# A nanobody against a thioredoxin family protein from Demequina

A phenylalanine, set directly after an arginine in a helix, was the most distinctive residue of the site on this target, a thioredoxin family protein from Demequina. Around it lay charged helical residues and strands bearing aliphatic side chains. The structures were computed, as was the direction of every change in binding, and no measurement confirmed them.

Target sequence: MAPRVSLLVRAGCHLCADARALVEQECATADVDWREVDVDAHERLAERFGDEVPVVIVDQQVVGFWRIDPARLRAALQAGPGSVHA

Starting nanobody: QVKLQESGGGLVQPGGSLRLSCASSVPLSSILFMGWYRQAPGKQRELVAGIASDGRTTYADSVKGRFTISRDDAKNTVFLQMNSLTTEDTAVYYCNALRLTTDGIKDYWGQGTQVTVSS

This is the structural model for those sequences.
């Protein structure tokens, strides 16, 4: 199964380091796997999200972009048994 | 496997309106992004309008103010309301859905619906 969390990034992205650190810490605390996805490796992601990186996606849901709210990410990670595994 | 079915295309005079629909075989909550692309003869396919899972929308500059994308989660359907149509809007319009997968992403496409704007 794909990791529940994907962080969309791009080369030269000034905010991506802060987002990466947040996602790494919150996912480690919640014991949830995550990955980075380079939007430029996928034409469709670059088209749709390229101007909005970094983007945090949990279970196919956009949780935040640019400066990610830690509380919102934690809430998405703590979602109960109804969470969708993609 | 997401199946997408477009409807609502047709022939319309300049200045007219059309509403396109795209029904999804799966809940929209399982889809990261849905959008409308169009392709005119001899041209590359382009994104017209899209709506992400958080409800945020995007539009091509050429359609801003004239087209509106929306979704109805209860009906698993995305709509494109097209107003103030011009001959430059003539194209086949394709519904697209995007999901993240283990290996990256997966795109799903409808068969397309023809929109023709002519006097």

Numbering runs sequentially along each chain, without an antibody scheme. In the starting model, binder L32 lay against target F49 and I57, and binder L100 against target L45 and I57. Salt bridges joined binder D107 to target R44 and binder R56 to target E52. A script chose the mutations, all in the nanobody, and each mutant was compared with the incumbent, the best design up to that point.

1. L98F+L100F was predicted to bind worse than the starting design. Both CDR3 leucines had rested on target L45. The new ring at 98 also reached target R44 and F49, and the ring at 100 added target S6 while keeping the old contacts, but binder I105 lost R44. Wider contact brought no benefit, perhaps because rigid rings fitted this surface less well than leucines.

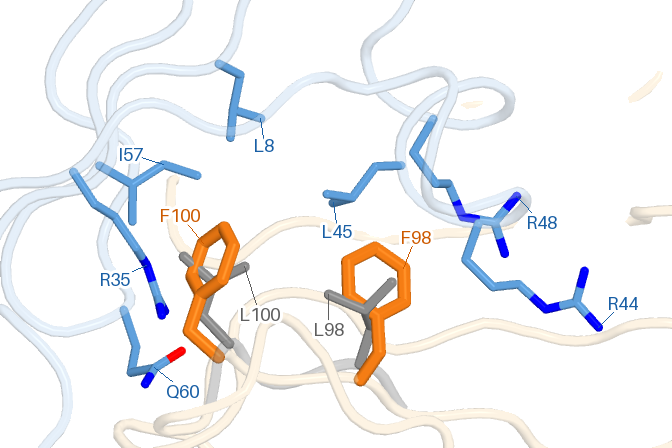
L98F+L100F near target R44, L45, I57 and Q60, with old side chains gray, new ones orange and target residues blue. In every panel, a dashed line is a polar contact in that particular model; the text counts only contacts that most of the models share.

2. For L32G+I105R, the predicted effect was strongly negative. No reliable binding pose emerged. Glycine removed the CDR1 side chain that had covered target F49 and I57, while arginine put a positive charge where CDR3 had met target H42, R44 and L45. Lost hydrophobic packing or repulsion from R44 could each have been responsible.

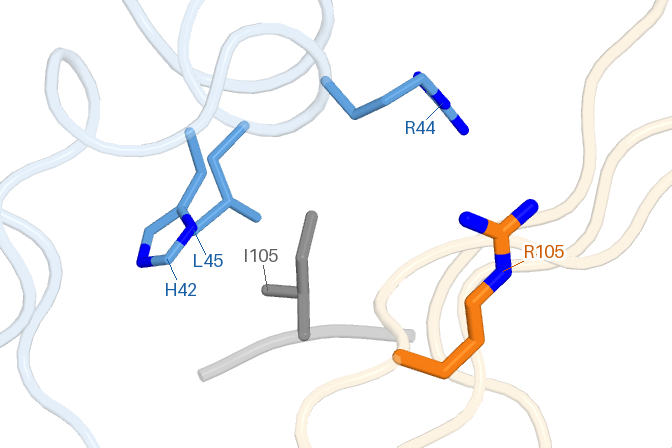
I105R laid onto the earlier design's pose, beside target H42, R44 and L45.

3. F33Y+I105A ranked higher and became the incumbent. In CDR1, tyrosine lay against target R48 as phenylalanine had. In CDR3, alanine kept target H42 and L45 but gave up R44, and binder T102 lost its hold on target A2. These contacts did not explain the gain, and neither mutation could be credited alone.

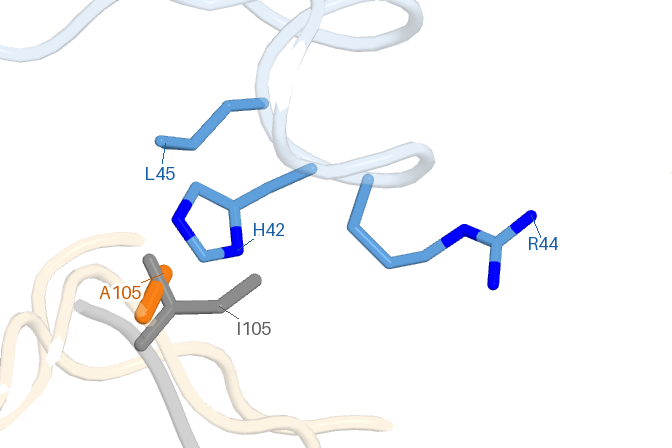
I105A with target H42, R44 and L45.

4. D54G+L100A scored far below the incumbent. D54 in CDR2 had touched target V62, and binder L100 had spanned target L45 and I57. With both side chains cut back, the complex could not be modelled with confidence. Alanine was plausibly too short to cover that hydrophobic patch, though glycine may also have loosened CDR2.

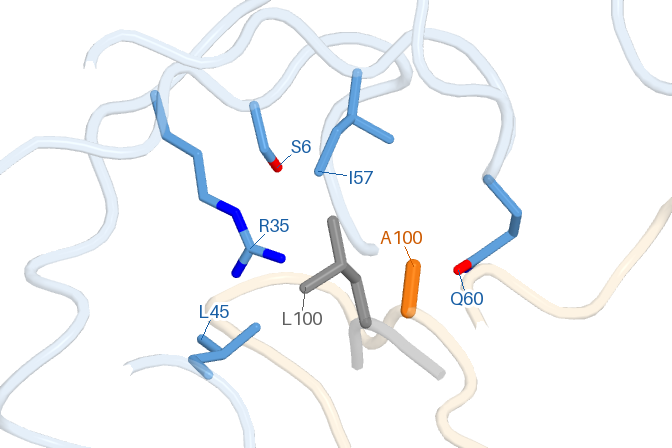
L100A superimposed on the earlier design's pose, near target L45, I57 and Q60.

5. S30R was predicted to be tolerated, with no real change in rank, and was not retained. Serine at this CDR1 position only grazed target Q60, and arginine did no more. The position appeared too peripheral for added length or charge to matter.

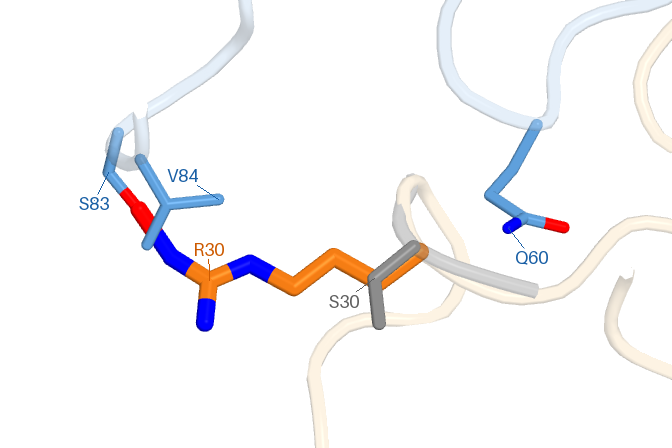
S30R with target Q60, S83 and V84.

6. S29Y+D107F was predicted to be damaging. In CDR1, tyrosine kept the backbone hydrogen bond to target Q61 and reached target V84 and H85. In CDR3, phenylalanine lay against target H42, R44 and R48, but could not replace aspartate's salt bridge to R44. Binder T102 regained a hydrogen bond to target A2, while binder Y37, L98 and L100 lost packing on target E47, R44 and L45, respectively. Removing the arginine's charge partner was a plausible cost, though it was not isolated.

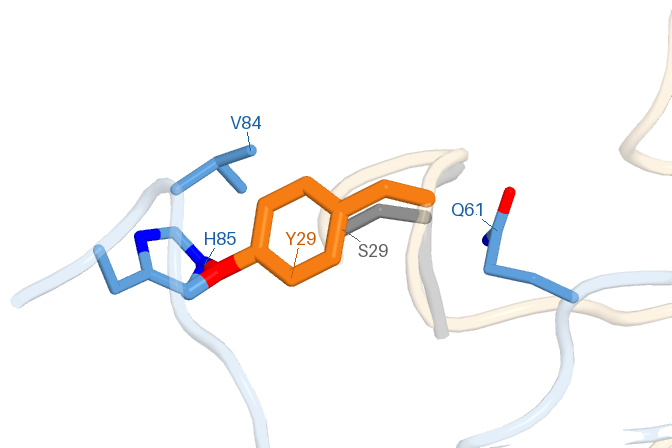
S29Y with target Q61, V84 and H85.

7. A52V was predicted to bind better and was carried forward. Alanine at this CDR2 position had made no consistent contact, whereas valine touched both target F49 and V62. Its two additional methyl groups probably filled a space between these nonpolar side chains, and as the only mutation it could take the credit.

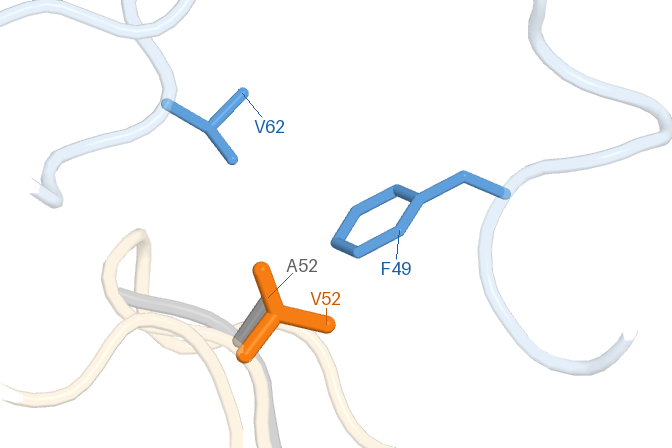
A52V with target F49 and V62.

8. L32H+Y33Q ranked far lower than the new incumbent. It yielded no dependable pose. Histidine brought a polar ring to the place where leucine had met target F49 and I57, and glutamine removed the aromatic face beside target R48. Either change could have undermined the packing of CDR1.

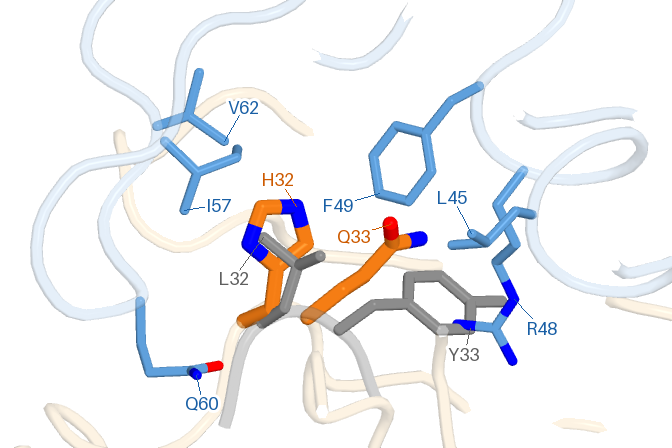
L32H+Y33Q near target R48, F49 and I57.

9. The predicted effect of S53N was negative. Like serine, asparagine at this CDR2 position hydrogen-bonded to the backbone of target Q60 and V62 and rested on Q61. Elsewhere, however, binder L100 lost contact with target L45. Accommodating the larger amide may have shifted the nanobody, since the local contacts offered no explanation.

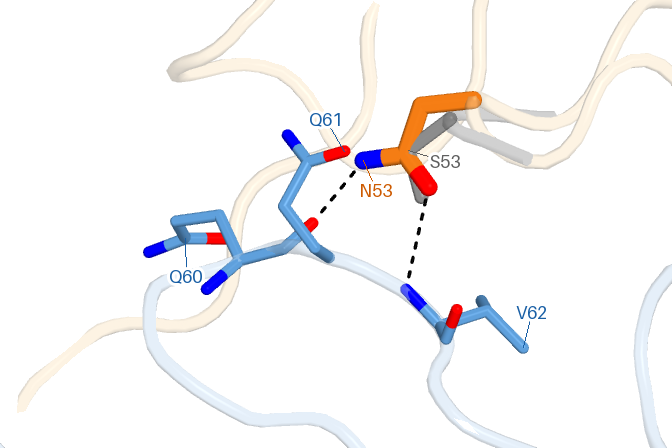
S53N with target Q60, Q61 and V62.

10. Y33F+T102E scored level with the incumbent, which stayed in place. The restored phenylalanine still lay on target R48, suggesting that the ring mattered more than the hydroxyl. Glutamate in CDR3 kept the backbone hydrogen bond to target R35, and also packed on target M1 and bonded to its backbone. Contacts with a chain terminus, which is often mobile, may have been worth little.

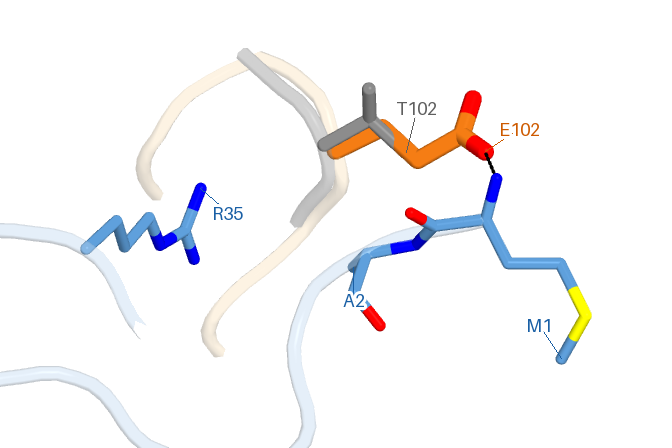
T102E with target M1, A2 and R35.

11. S30R, now on the background containing V52, again ranked about the same and was set aside. Arginine still only brushed target Q60. Binder Y37 lost packing on target E47 and binder L98 on target L45, so such contacts could evidently disappear without a predicted penalty.

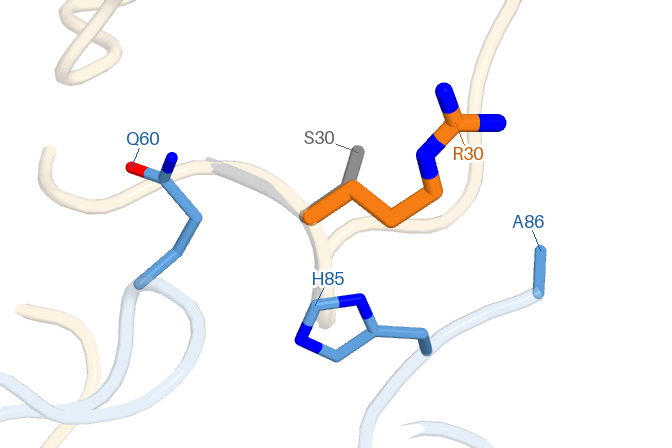
S30R with target Q60, H85 and A86.

12. D54Y+L100I was predicted to bind much worse. Tyrosine still touched target V62, and isoleucine kept leucine's contacts with target L45, I57 and Q60. The changes lay elsewhere: binder V52, R56 and L98 lost target V62, F65 and L45, respectively, while binder Y37 and A105 gained hydrogen bonds to target R48 and H42. The bulky ring or isoleucine's branch near the backbone may have reseated the loops, at a cost the new bonds did not repay.

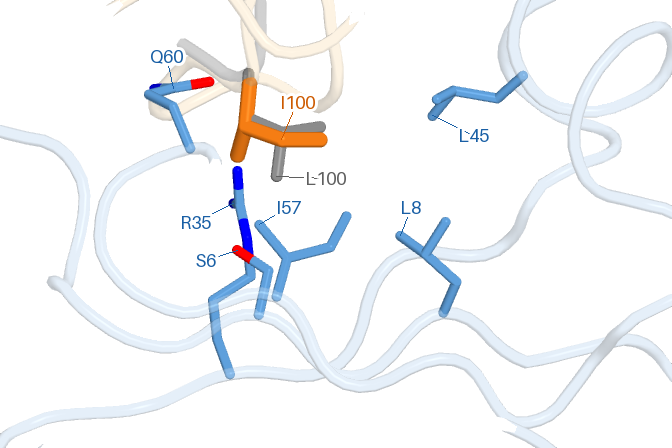
L100I near target L45, I57 and Q60.

13. For T101I, the predicted effect was neutral, and threonine was kept. This CDR3 residue bonded to target R35 through its backbone both before and after. Such a bond needs no particular side chain, which probably explained why the hydroxyl was dispensable.

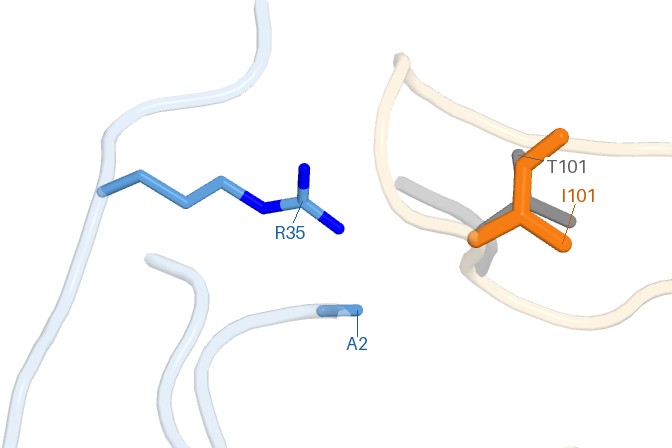
T101I with target A2 and R35.

14. L32N+L98W was predicted to be severely damaging. No credible pose was found. Asparagine placed an amide at the nonpolar contact with target F49 and I57, while tryptophan demanded much more room where leucine had met target R44 and L45. Polarity at one position and crowding at the other were both possible causes.

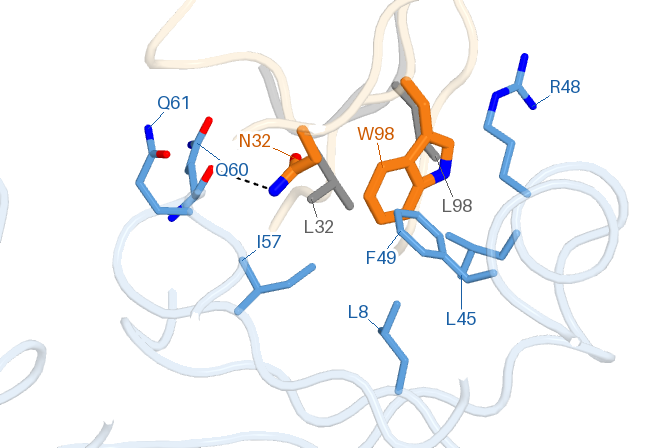
L32N+L98W near target L45, F49 and I57.

15. T58N+N96L was predicted to be advantageous and replaced the incumbent. Both original residues had been at the margin of contact. Asparagine in CDR2 now hydrogen-bonded to target R48, and leucine in CDR3 packed against target R44. The pair suited the two sides of arginine's chemistry, a hydrogen-donating tip and a nonpolar stem, although the share of each mutation was unknown.

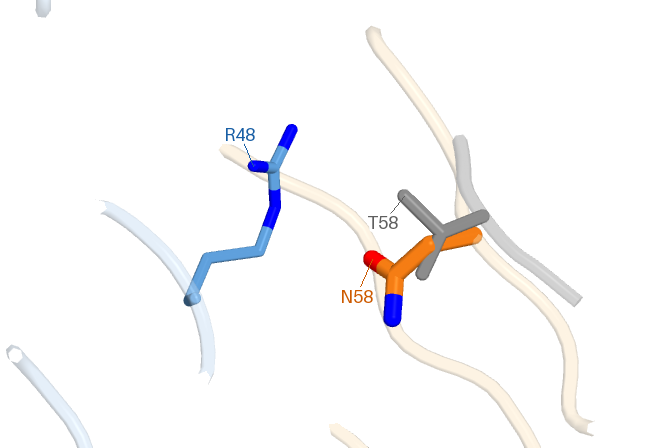
T58N with target R48.

16. D54P+L100Q fell far below this incumbent in rank. Its pose was too uncertain to interpret. Proline constrained the CDR2 backbone beside target V62, and glutamine offered a polar tip where leucine had met target L45 and I57. An amide would be costly to bury there, but the proline could also have contributed.

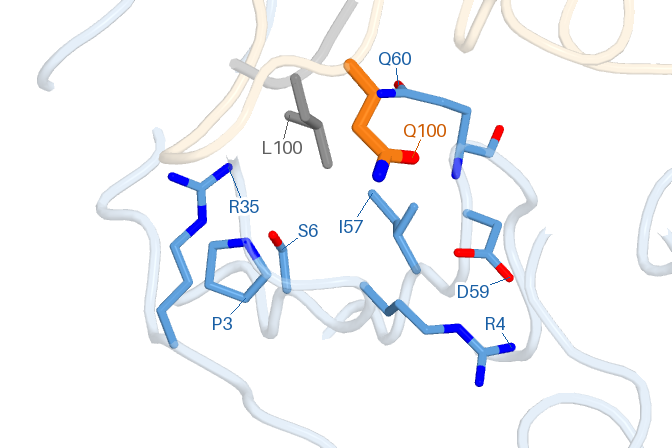
L100Q laid onto the earlier design's pose, near target R35, I57 and Q60.

17. With L100W+D107G, the predicted effect was negative and large. The model again failed to settle on a pose. Tryptophan may have been too broad for leucine's place on target L45 and I57. Glycine also removed the carboxylate that had paired with target R44 and, in this incumbent, hydrogen-bonded to target H42.

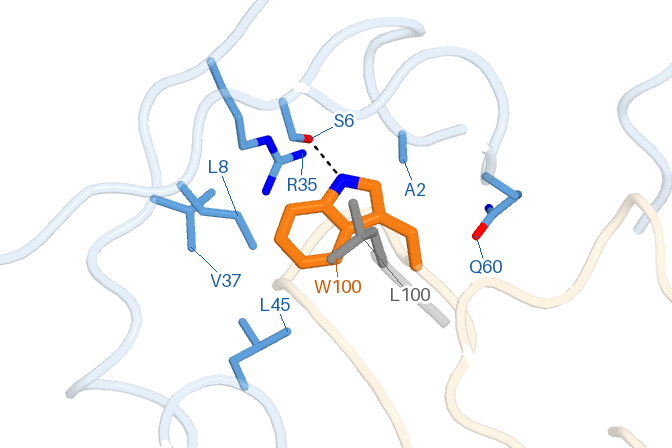
L100W near target L8, R35, L45 and Q60.

18. L100S was predicted to bind far worse. This single change was enough to leave no trustworthy pose. Serine could in principle keep the backbone bond to target Q60, but was too small and polar to cover target L45 and I57. The leucine side chain therefore appeared to be an anchor, consistent with the lower rank of every paired mutant that replaced it.

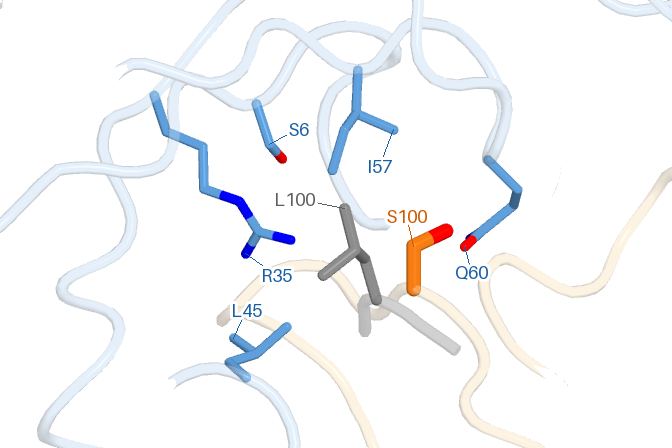
L100S superimposed on the earlier design's pose, near target L45, I57 and Q60.

The best design was mutant 15, which carried F33Y+A52V+T58N+N96L+I105A. It ranked far higher than the starting nanobody, and its interface was predicted with confidence.

Final sequence: QVKLQESGGGLVQPGGSLRLSCASSVPLSSILYMGWYRQAPGKQRELVAGIVSDGRTNYADSVKGRFTISRDDAKNTVFLQMNSLTTEDTAVYYCLALRLTTDGAKDYWGQGTQVTVSS

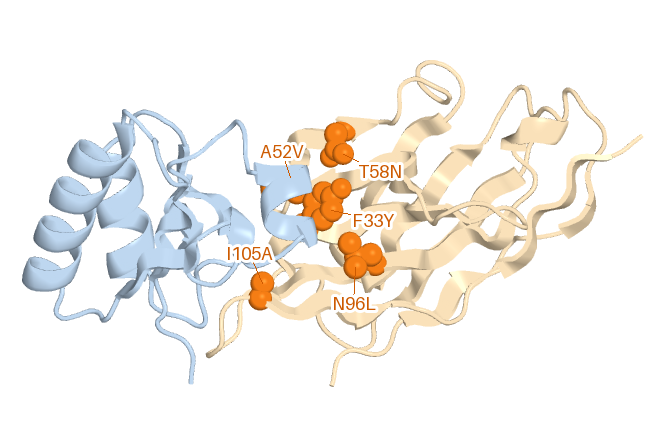
The final complex, with the target pale blue, the binder pale orange and the side chains that differ from the start as orange spheres.

The predictions favored medium-sized aliphatic side chains over the hydrophobic patch formed by target L45, F49, I57 and V62. The clearest cases, each isolated by a single mutation, were leucine at binder 100 and valine at binder 52. Leucines at binder 32 and 98 completed the cover, though they were only ever changed in pairs.

Around this patch, the favored design gave each target arginine both packing and a polar partner: binder L96, L98 and D107 for target R44, and an aromatic ring at binder 33 with N58 for target R48. Binder R56 paired with target E52, despite lying near the like charge of R48. Along the target backbone at Q60 and V62, binder S53 was preferred to asparagine. Binder 30, 101 and 102 accepted other side chains without predicted benefit.

The changes to avoid, on these predictions, were shrinking or adding polarity to the leucines at binder 32 and 100, and putting large rings at 98 or 100. Mutants that replaced binder D54 or D107 also ranked lower, always in company with another mutation. Additional contacts alone were a poor guide: the modelled gains came with the central leucines left in place.